Nanobody mutations against a VRR-NUC domain-containing protein

The target is a VRR-NUC domain-containing protein from Enterobacteriaceae: MEKNPDLIKRNHEHYEQVRVLDWMYRNMRYVYEHTHATPNGGLRGIRTAIKMVAEGQKKGYPDLSIDLACGGYHGMRIEMKHGRNRLTPEQLVWMTRLTEAGYYCFEARSAAEAIKAITEYVCLD

The starting nanobody, numbered sequentially rather than by an antibody scheme, is: EVQLVESGGGVVQPGGSLRLSCVASRIIYPNSAKAWYRQTPGNQRDWLATINGDGTPLYADSVKGRFTVSRDNAKNTVYLQMNSLRPEDTALYYCRDLGNNYWGQGTLVTVSS

A model of the two together, with the target as the first chain:
Amino acid sequence: MEKNPDLIKRNHEHYEQVRVLDWMYRNMRYVYEHTHATPNGGLRGIRTAIKMVAEGQKKGYPDLSIDLACGGYHGMRIEMKHGRNRLTPEQLVWMTRLTEAGYYCFEARSAAEAIKAITEYVCLD
Amino acid sequence: EVQLVESGGGVVQPGGSLRLSCVASRIIYPNSAKAWYRQTPGNQRDWLATINGDGTPLYADSVKGRFTVSRDNAKNTVYLQMNSLRPEDTALYYCRDLGNNYWGQGTLVTVSS
Repeated sequence: MEKNPDLIKRNHEHYEQVRVLDWMYRNMRYVYEHTHATPNGGLRGIRTAIKMVAEGQKKGYPDLSIDLACGGYHGMRIEMKHGRNRLTPEQLVWMTRLTEAGYYCFEARSAAEAIKAITEYVCLD
Repeated sequence: EVQLVESGGGVVQPGGSLRLSCVASRIIYPNSAKAWYRQTPGNQRDWLATINGDGTPLYADSVKGRFTVSRDNAKNTVYLQMNSLRPEDTALYYCRDLGNNYWGQGTLVTVSS
């Protein structure tokens, strides 16, 4: 799987997400322990997707959730994007919904950008 | 378990300099990020600077160019070098460990004529 260049390119957002999680594990273990990644259902196909919807999973939820209240926000929600990829309609709905509910929502174009935003967020206190 | 002890505070005239130290003991995560904050009475703590395990810093706009954060991982110590001090820098200064979300007791800095 990792030897296929096209698969690596298609998984770039996941690679950057892993780098963010690894960085938090090493640098901010407290923050890491309050962070959850939204499960991906892509490996199981349509039958798994139907089961996941019946169990309450919804398309487009942000990739990372930091469940620490900082700076008057209830938590941070991060969508990982590659290059100039735009939010899908479902992702935009969730980002808007969560922002209106008092969450700090951030769209990150790289691991480095996410790390800086996470640092600024958790340091708001 | 983790203990953070700040030191180096004191009284200094405007334009002066101080270097604060934060020594961590019983660290589980020796390369964790550390942050400096300050607090005046009746106000929330203000974030000043954060330094990650590899020594990369991030600064609040209010202190850029005047304050420098650094670390010596062999001594489990982080530093805040404060230059060109102003009366509004008078505050209790705290060190925070982001490995365990632990806070020190603070060291007082007073900048007055």

Nothing here is measured in a lab; every structure and every outcome comes from a computer prediction.

Variant 1. We begin in the binder's CDR2 loop with p.Thr50Gly. Thr50 rests against Thr119, in a helix of the target. Under this mutation, predicted binding is far worse than for the starting design, our baseline. No reliable binding pose emerges. Glycine probably leaves a gap against the helix, and it may also loosen the binder's backbone.

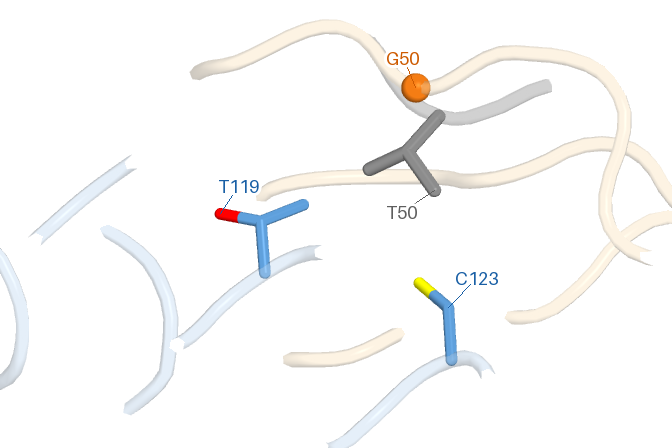
The binder's p.Thr50Gly near target Thr119 and Cys123, with the old side chain gray, the new one orange and target residues blue. Dashes in these pictures mark polar contacts in a single prediction; the text counts only contacts that most of the models share.

Variant 2. Next is p.Leu58Arg, also in CDR2, where leucine lies against the target's Lys116 and Thr119. With it, the binder is expected to bind less tightly. Arginine still touches Lys116, but the Thr119 contact is gone and two positive charges now sit close together. Repulsion and lost packing are the likely costs.

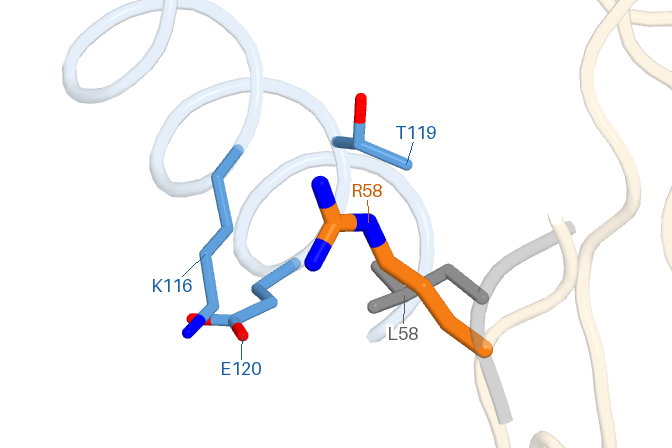
The binder's p.Leu58Arg with target Lys116, Thr119 and Glu120.

Variant 3. In CDR3 we have p.Gly99Tyr. Gly99 forms a hydrogen bond, backbone to backbone, with the target's Tyr30. The computed verdict is sharply reduced binding, and the complex has no dependable arrangement. Where two backbones come this close, there may be no room for a ring.

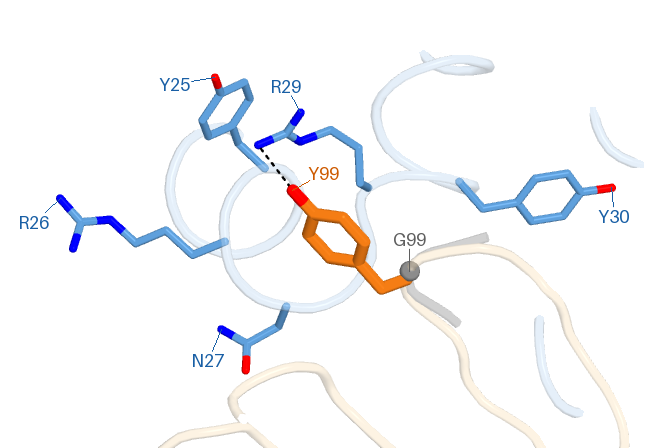
The binder's p.Gly99Tyr with target Tyr25, Arg26, Asn27, Arg29 and Tyr30.

Variant 4. Two CDR1 mutations come together in p.Tyr29Arg/p.Asn31Tyr. The binder's Tyr29 leans on the target's Arg29, while Asn31 only grazes target Arg26 and Asn27. This binder is predicted to bind much less avidly than the baseline, and it cannot be placed with confidence. Arginine facing arginine could repel, or the new tyrosine could crowd the loop; the pair doesn't tell us which.

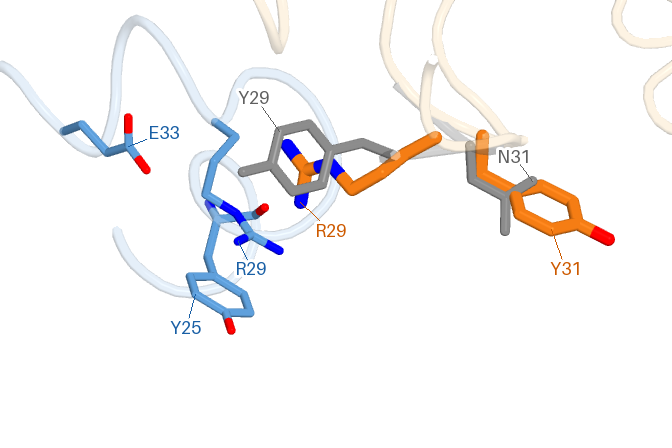
The binder's p.Tyr29Arg/p.Asn31Tyr laid onto the baseline pose, with target Tyr25, Arg29 and Glu33.

Variant 5. Now take p.Ser32Arg/p.Thr50Ile. Ser32, in CDR1, brushes the target's Arg26 and Asn27, and Thr50 sits on target Thr119. Under this pair, modelled binding is far worse, and the nanobody adopts a different pose. Arg32 now touches target Glu107 and forms a salt bridge with Glu113, though close to the positive Arg109. Ile50 meets target Leu92 and Thr96. The move suggests that the original fit is disrupted and that the new contacts don't make up for it.

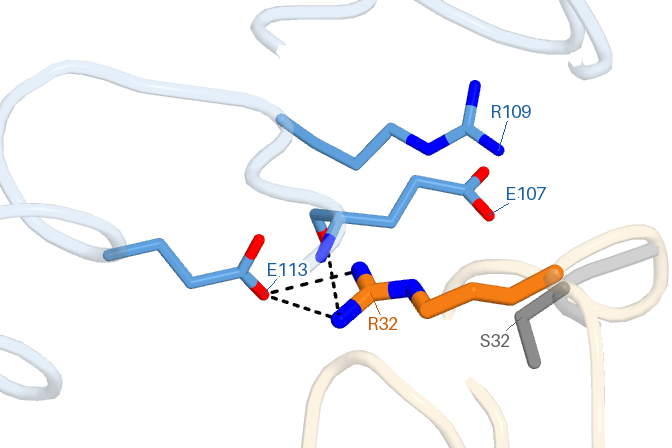
The binder's p.Ser32Arg with target Glu107, Arg109 and Glu113, the old binder laid onto the new pose.

Variant 6. Back in CDR2 comes p.Gly53Tyr. The backbone of Gly53 hydrogen-bonds to the target's Asn27. With tyrosine here, the binder is expected to bind far less tightly. Yet that bond survives, and the binder's Ala33 even gains a contact with Asn27, so the contacts don't explain the loss. Perhaps the loop needs a backbone shape that glycine adopts more easily.

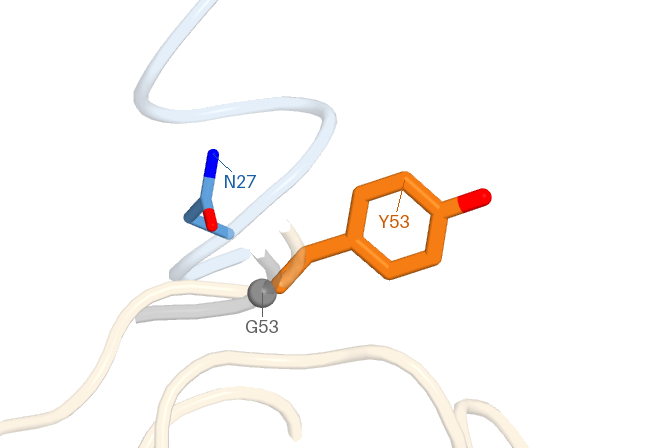
The binder's p.Gly53Tyr with target Asn27.

Variant 7. With p.Gly99His we return to the glycine that bonds to the backbone of target Tyr30. The predicted verdict is greatly reduced binding, with no trustworthy pose. Histidine and tyrosine differ in chemistry but fare alike, which points to their bulk or to the loss of glycine's flexibility.

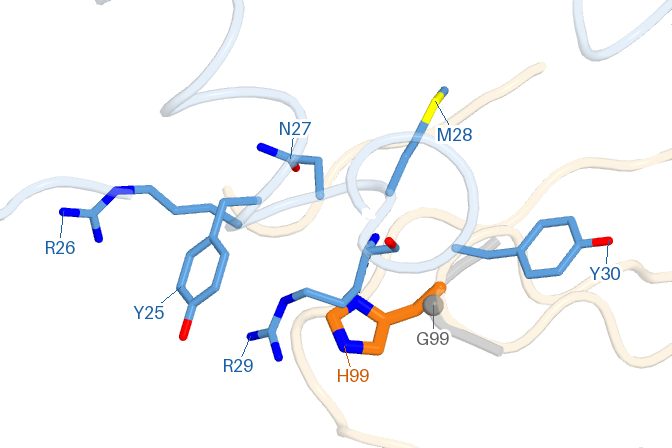
The binder's p.Gly99His with target Tyr25 through Tyr30.

Variant 8. Further along CDR3 is p.Asn101Asp. Asn101 both touches the target's Tyr30 and hydrogen-bonds to it. In the prediction, this binder holds the target about as avidly as the baseline, and the mutation is not kept. Aspartate, nearly the same shape, retains the packing but loses the hydrogen bond, so that bond seems to contribute little.

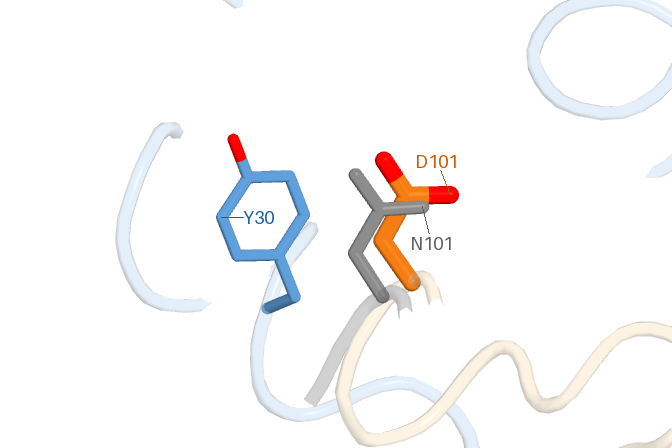
The binder's p.Asn101Asp with target Tyr30.

Variant 9. Consider p.Arg96Trp/p.Asn101Phe, both in CDR3. Arg96 hydrogen-bonds to the backbone of target Val122, and Asn101 engages target Tyr30. Under these mutations, computed binding is much worse, and no convincing complex forms. Tryptophan lacks arginine's flexible reach toward that backbone, and either ring might crowd the interface, but we can't apportion the loss.

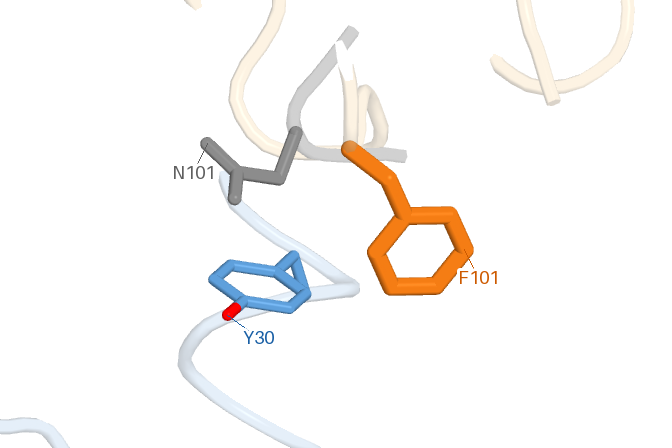
The binder's p.Asn101Phe, with the variant laid onto the baseline pose beside target Tyr30.

Variant 10. In CDR1 we have p.Ala33Gly/p.Ala35Thr. Ala33 pairs its backbone with that of target Asn27 and nestles against Met28; Ala35 makes only glancing contact with target Cys123. With both changed, the binder is expected to bind far less tightly, and its placement is uncertain. Glycine gives up a methyl group beside Met28, while threonine adds bulk near Cys123. Either could be responsible.

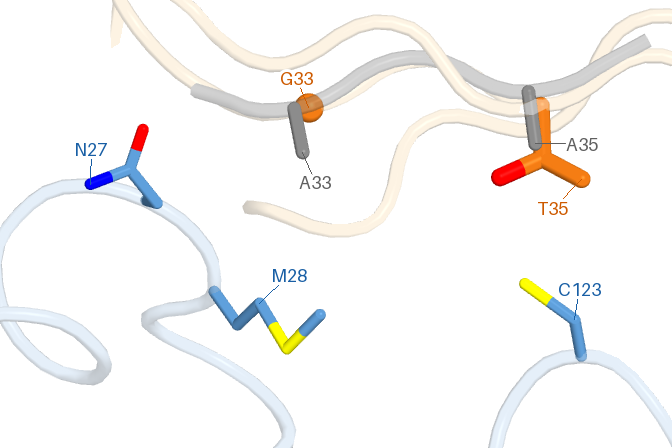
The binder's p.Ala33Gly/p.Ala35Thr with target Asn27, Met28 and Cys123.

Variant 11. Staying in CDR1, p.Tyr29Glu/p.Ala33Asp replaces the tyrosine on target Arg29 and the alanine beside target Asn27 and Met28. The modelled verdict is strongly reduced binding, without a reliable pose. Glutamate might in principle suit the arginine, whereas aspartate puts a charge against nonpolar methionine. That mismatch is a plausible cause, though neither mutation is tested alone.

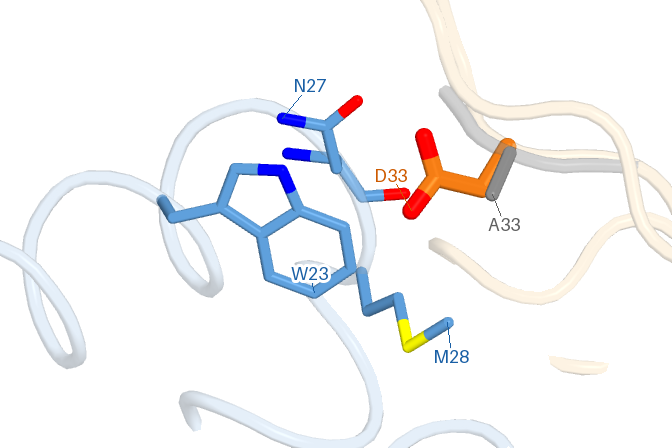
The binder's p.Ala33Asp, with the variant laid onto the baseline pose beside target Trp23, Asn27 and Met28.

Variant 12. Here p.Tyr29Pro alone changes the tyrosine that lies on the target's Arg29. This binder is predicted to bind far less avidly than the baseline, and no clear pose is found. Proline probably cannot reach the arginine as a longer side chain can, and its rigid ring may distort CDR1.

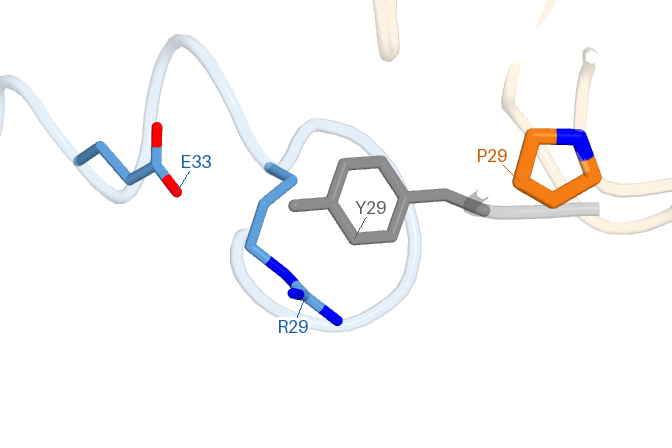
The binder's p.Tyr29Pro with target Arg29 and Glu33.

Variant 13. In CDR3 comes p.Arg96Leu/p.Leu98Pro. Arg96 bonds to the backbone of target Val122; Leu98 touches target Met28 and shares a backbone hydrogen bond with Tyr30. Under this pair, predicted binding is far worse, and the pose is unresolved. Leucine's side chain cannot hydrogen-bond, and proline both lacks a backbone NH and constrains the loop, so either could undo the fit.

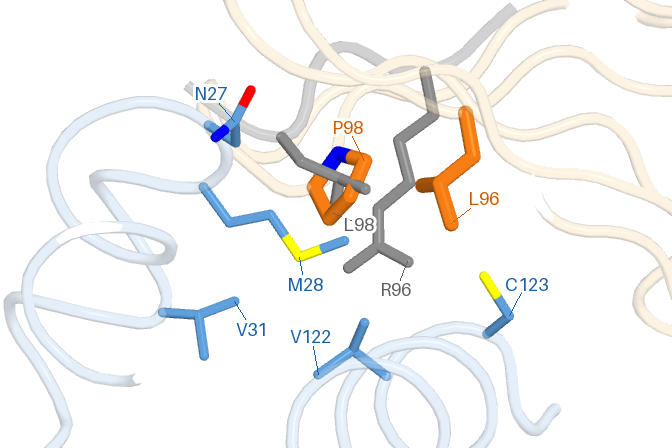
The binder's p.Arg96Leu/p.Leu98Pro with target Asn27, Met28, Val31, Val122 and Cys123.

Variant 14. With p.Leu98Phe we again change the leucine beside target Met28 and Tyr30. The binder is expected to bind more tightly, and it becomes the new baseline. Phenylalanine keeps both contacts, extends to target Val122 and Cys123, and adds a backbone hydrogen bond with target Arg29. The larger ring appears to fill a hydrophobic patch that leucine only partly covers.

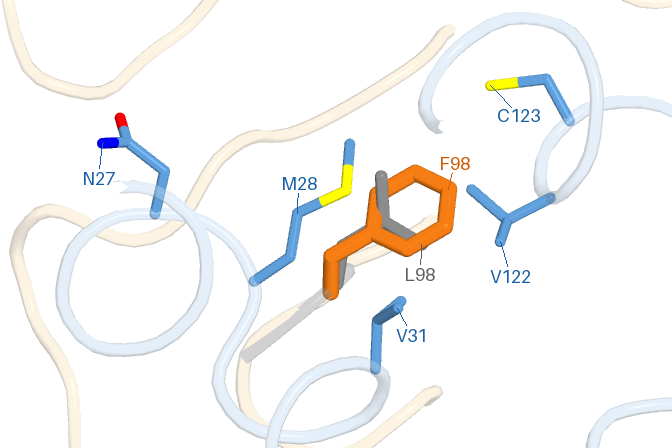
The binder's p.Leu98Phe with target Asn27, Met28, Val31, Val122 and Cys123.

Variant 15. On that baseline we make p.Asn52Asp in CDR2, where asparagine rests on the target's Trp23. The computed verdict is improved binding, so this mutation is carried forward too. Aspartate preserves the packing and adds a hydrogen bond to Trp23. Its carboxylate is probably a better acceptor for the indole NH, at almost no change in size.

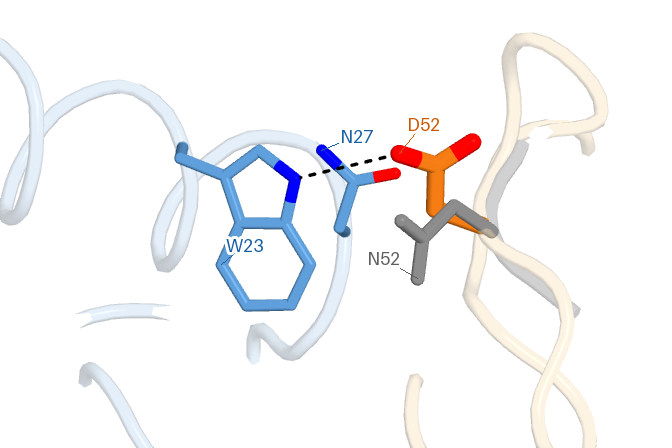
The binder's p.Asn52Asp with target Trp23 and Asn27.

Variant 16. Also in CDR2 is p.Thr56Ile, at a threonine with no consistent target contact. This binder is predicted to bind about as avidly as the baseline, which stays as it is. Isoleucine finds no lasting partner either, so its extra hydrophobic surface presumably goes unused.

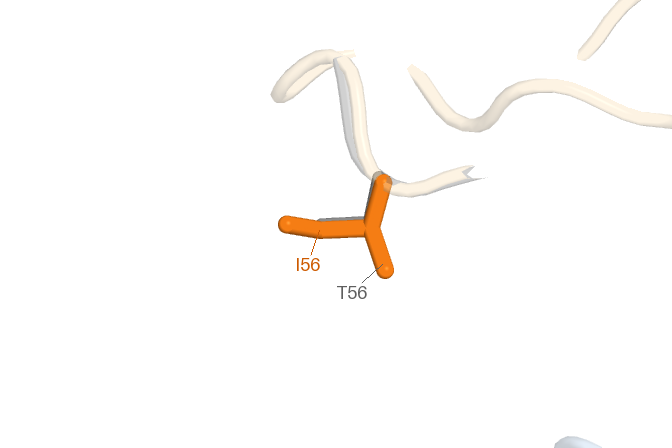
The binder's p.Thr56Ile, with no target residue close enough to be drawn.

Variant 17. Now p.Ser32Arg appears by itself, replacing the serine that skims target Arg26 and Asn27. Under it, modelled binding is far worse, with no credible pose. On this baseline, then, the arginine alone is enough to do the damage. A long, positive side chain probably fits badly so near target Arg26. A lightly touching residue is not necessarily free to change.

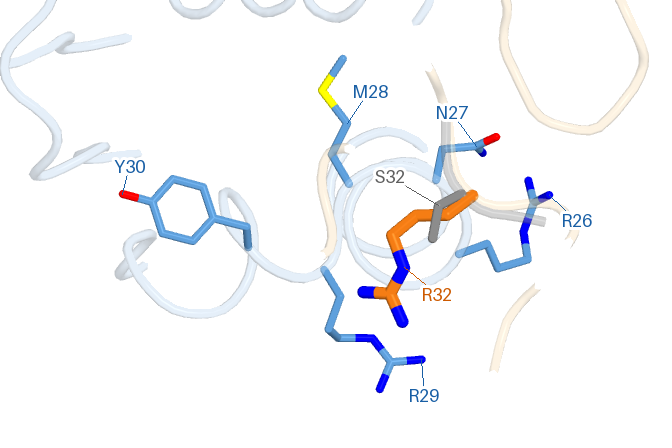
The binder's p.Ser32Arg laid onto the baseline pose, with target Arg26 through Tyr30.

Variant 18. In p.Tyr29Gln we revisit the tyrosine against target Arg29. With glutamine, the binder is expected to bind about as tightly, and the baseline keeps its tyrosine. Gln29 still lies along the arginine and hydrogen-bonds to the backbone of target Tyr25, Arg26 and Arg29. Those bonds may offset the missing ring, so the position evidently need not be aromatic.

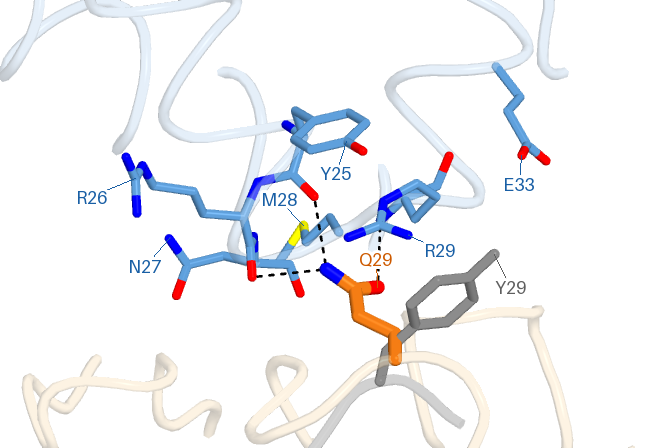
The binder's p.Tyr29Gln with target Tyr25 through Arg29, and Glu33.

Variant 19. Then we have p.Ala33Thr/p.Asn100Glu. In this baseline, Ala33 pairs its backbone with target Asn27 and touches both Asn27 and Met28, while Asn100, in CDR3, scarcely meets target Tyr30. The predicted verdict is improved binding, and both mutations are kept. Thr33 holds the backbone pairing and the Met28 contact, and trades packing on Asn27 for another hydrogen bond to its backbone. Glu100 remains marginal. Elsewhere, the binder's Tyr29 gains a hydrogen bond to target Arg29, and its Trp47 reaches target Glu120. Threonine's hydroxyl is a tempting explanation, but the two mutations are never separated.

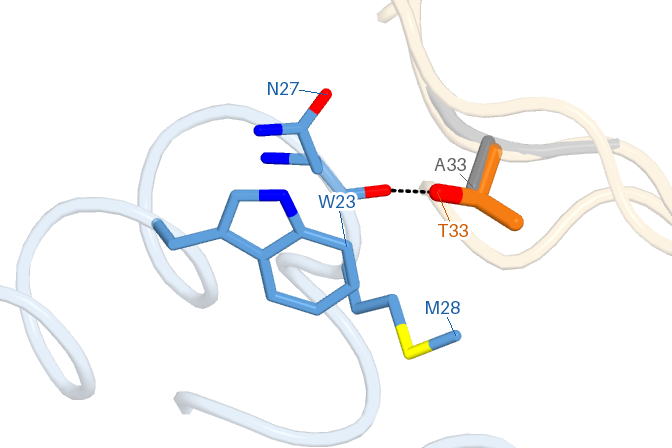
The binder's p.Ala33Thr with target Trp23, Asn27 and Met28.

The best design overall carries p.Ala33Thr/p.Asn52Asp/p.Leu98Phe/p.Asn100Glu. It is predicted to bind far better than the start, with a confidently modelled interface.

Its sequence is: EVQLVESGGGVVQPGGSLRLSCVASRIIYPNSTKAWYRQTPGNQRDWLATIDGDGTPLYADSVKGRFTVSRDNAKNTVYLQMNSLRPEDTALYYCRDFGENYWGQGTLVTVSS

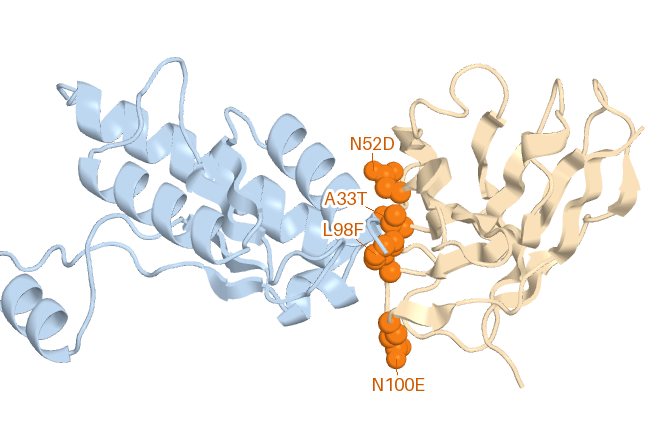
The final complex, with the target pale blue, the binder pale orange and the side chains that differ from the start as orange spheres.

So what does this target want? The predictions favor a large hydrophobic side chain at binder position 98, where phenylalanine covers target Met28, Val31, Val122 and Cys123. Around it, they favor backbone hydrogen bonds from binder positions 33, 53, 98 and 99 to the target's Asn27, Arg29 and Tyr30, with glycine retained at 53 and 99. They also favor aspartate at 52 facing target Trp23, a small uncharged residue such as threonine at 33, and tyrosine or glutamine at 29. At 101, asparagine and aspartate serve about equally.

Along the target's other contact helix, the predictions favor keeping the binder's Thr50 and Leu58 against Thr119 and Lys116. They also support keeping Arg96 on the backbone of target Val122, although it is only ever changed in pairs. In the binder's framework, Tyr37 and Trp47 contact target Cys123, and Arg45 forms a salt bridge with target Asp125; these three go untested.

The predictions argue against arginine at binder positions 32 and 58, both near positive target residues, and against rings in place of the two glycines, proline at 29 and glycine at 50. Proline at 98 and aspartate at 33 are suspect too, though only on the evidence of double mutations.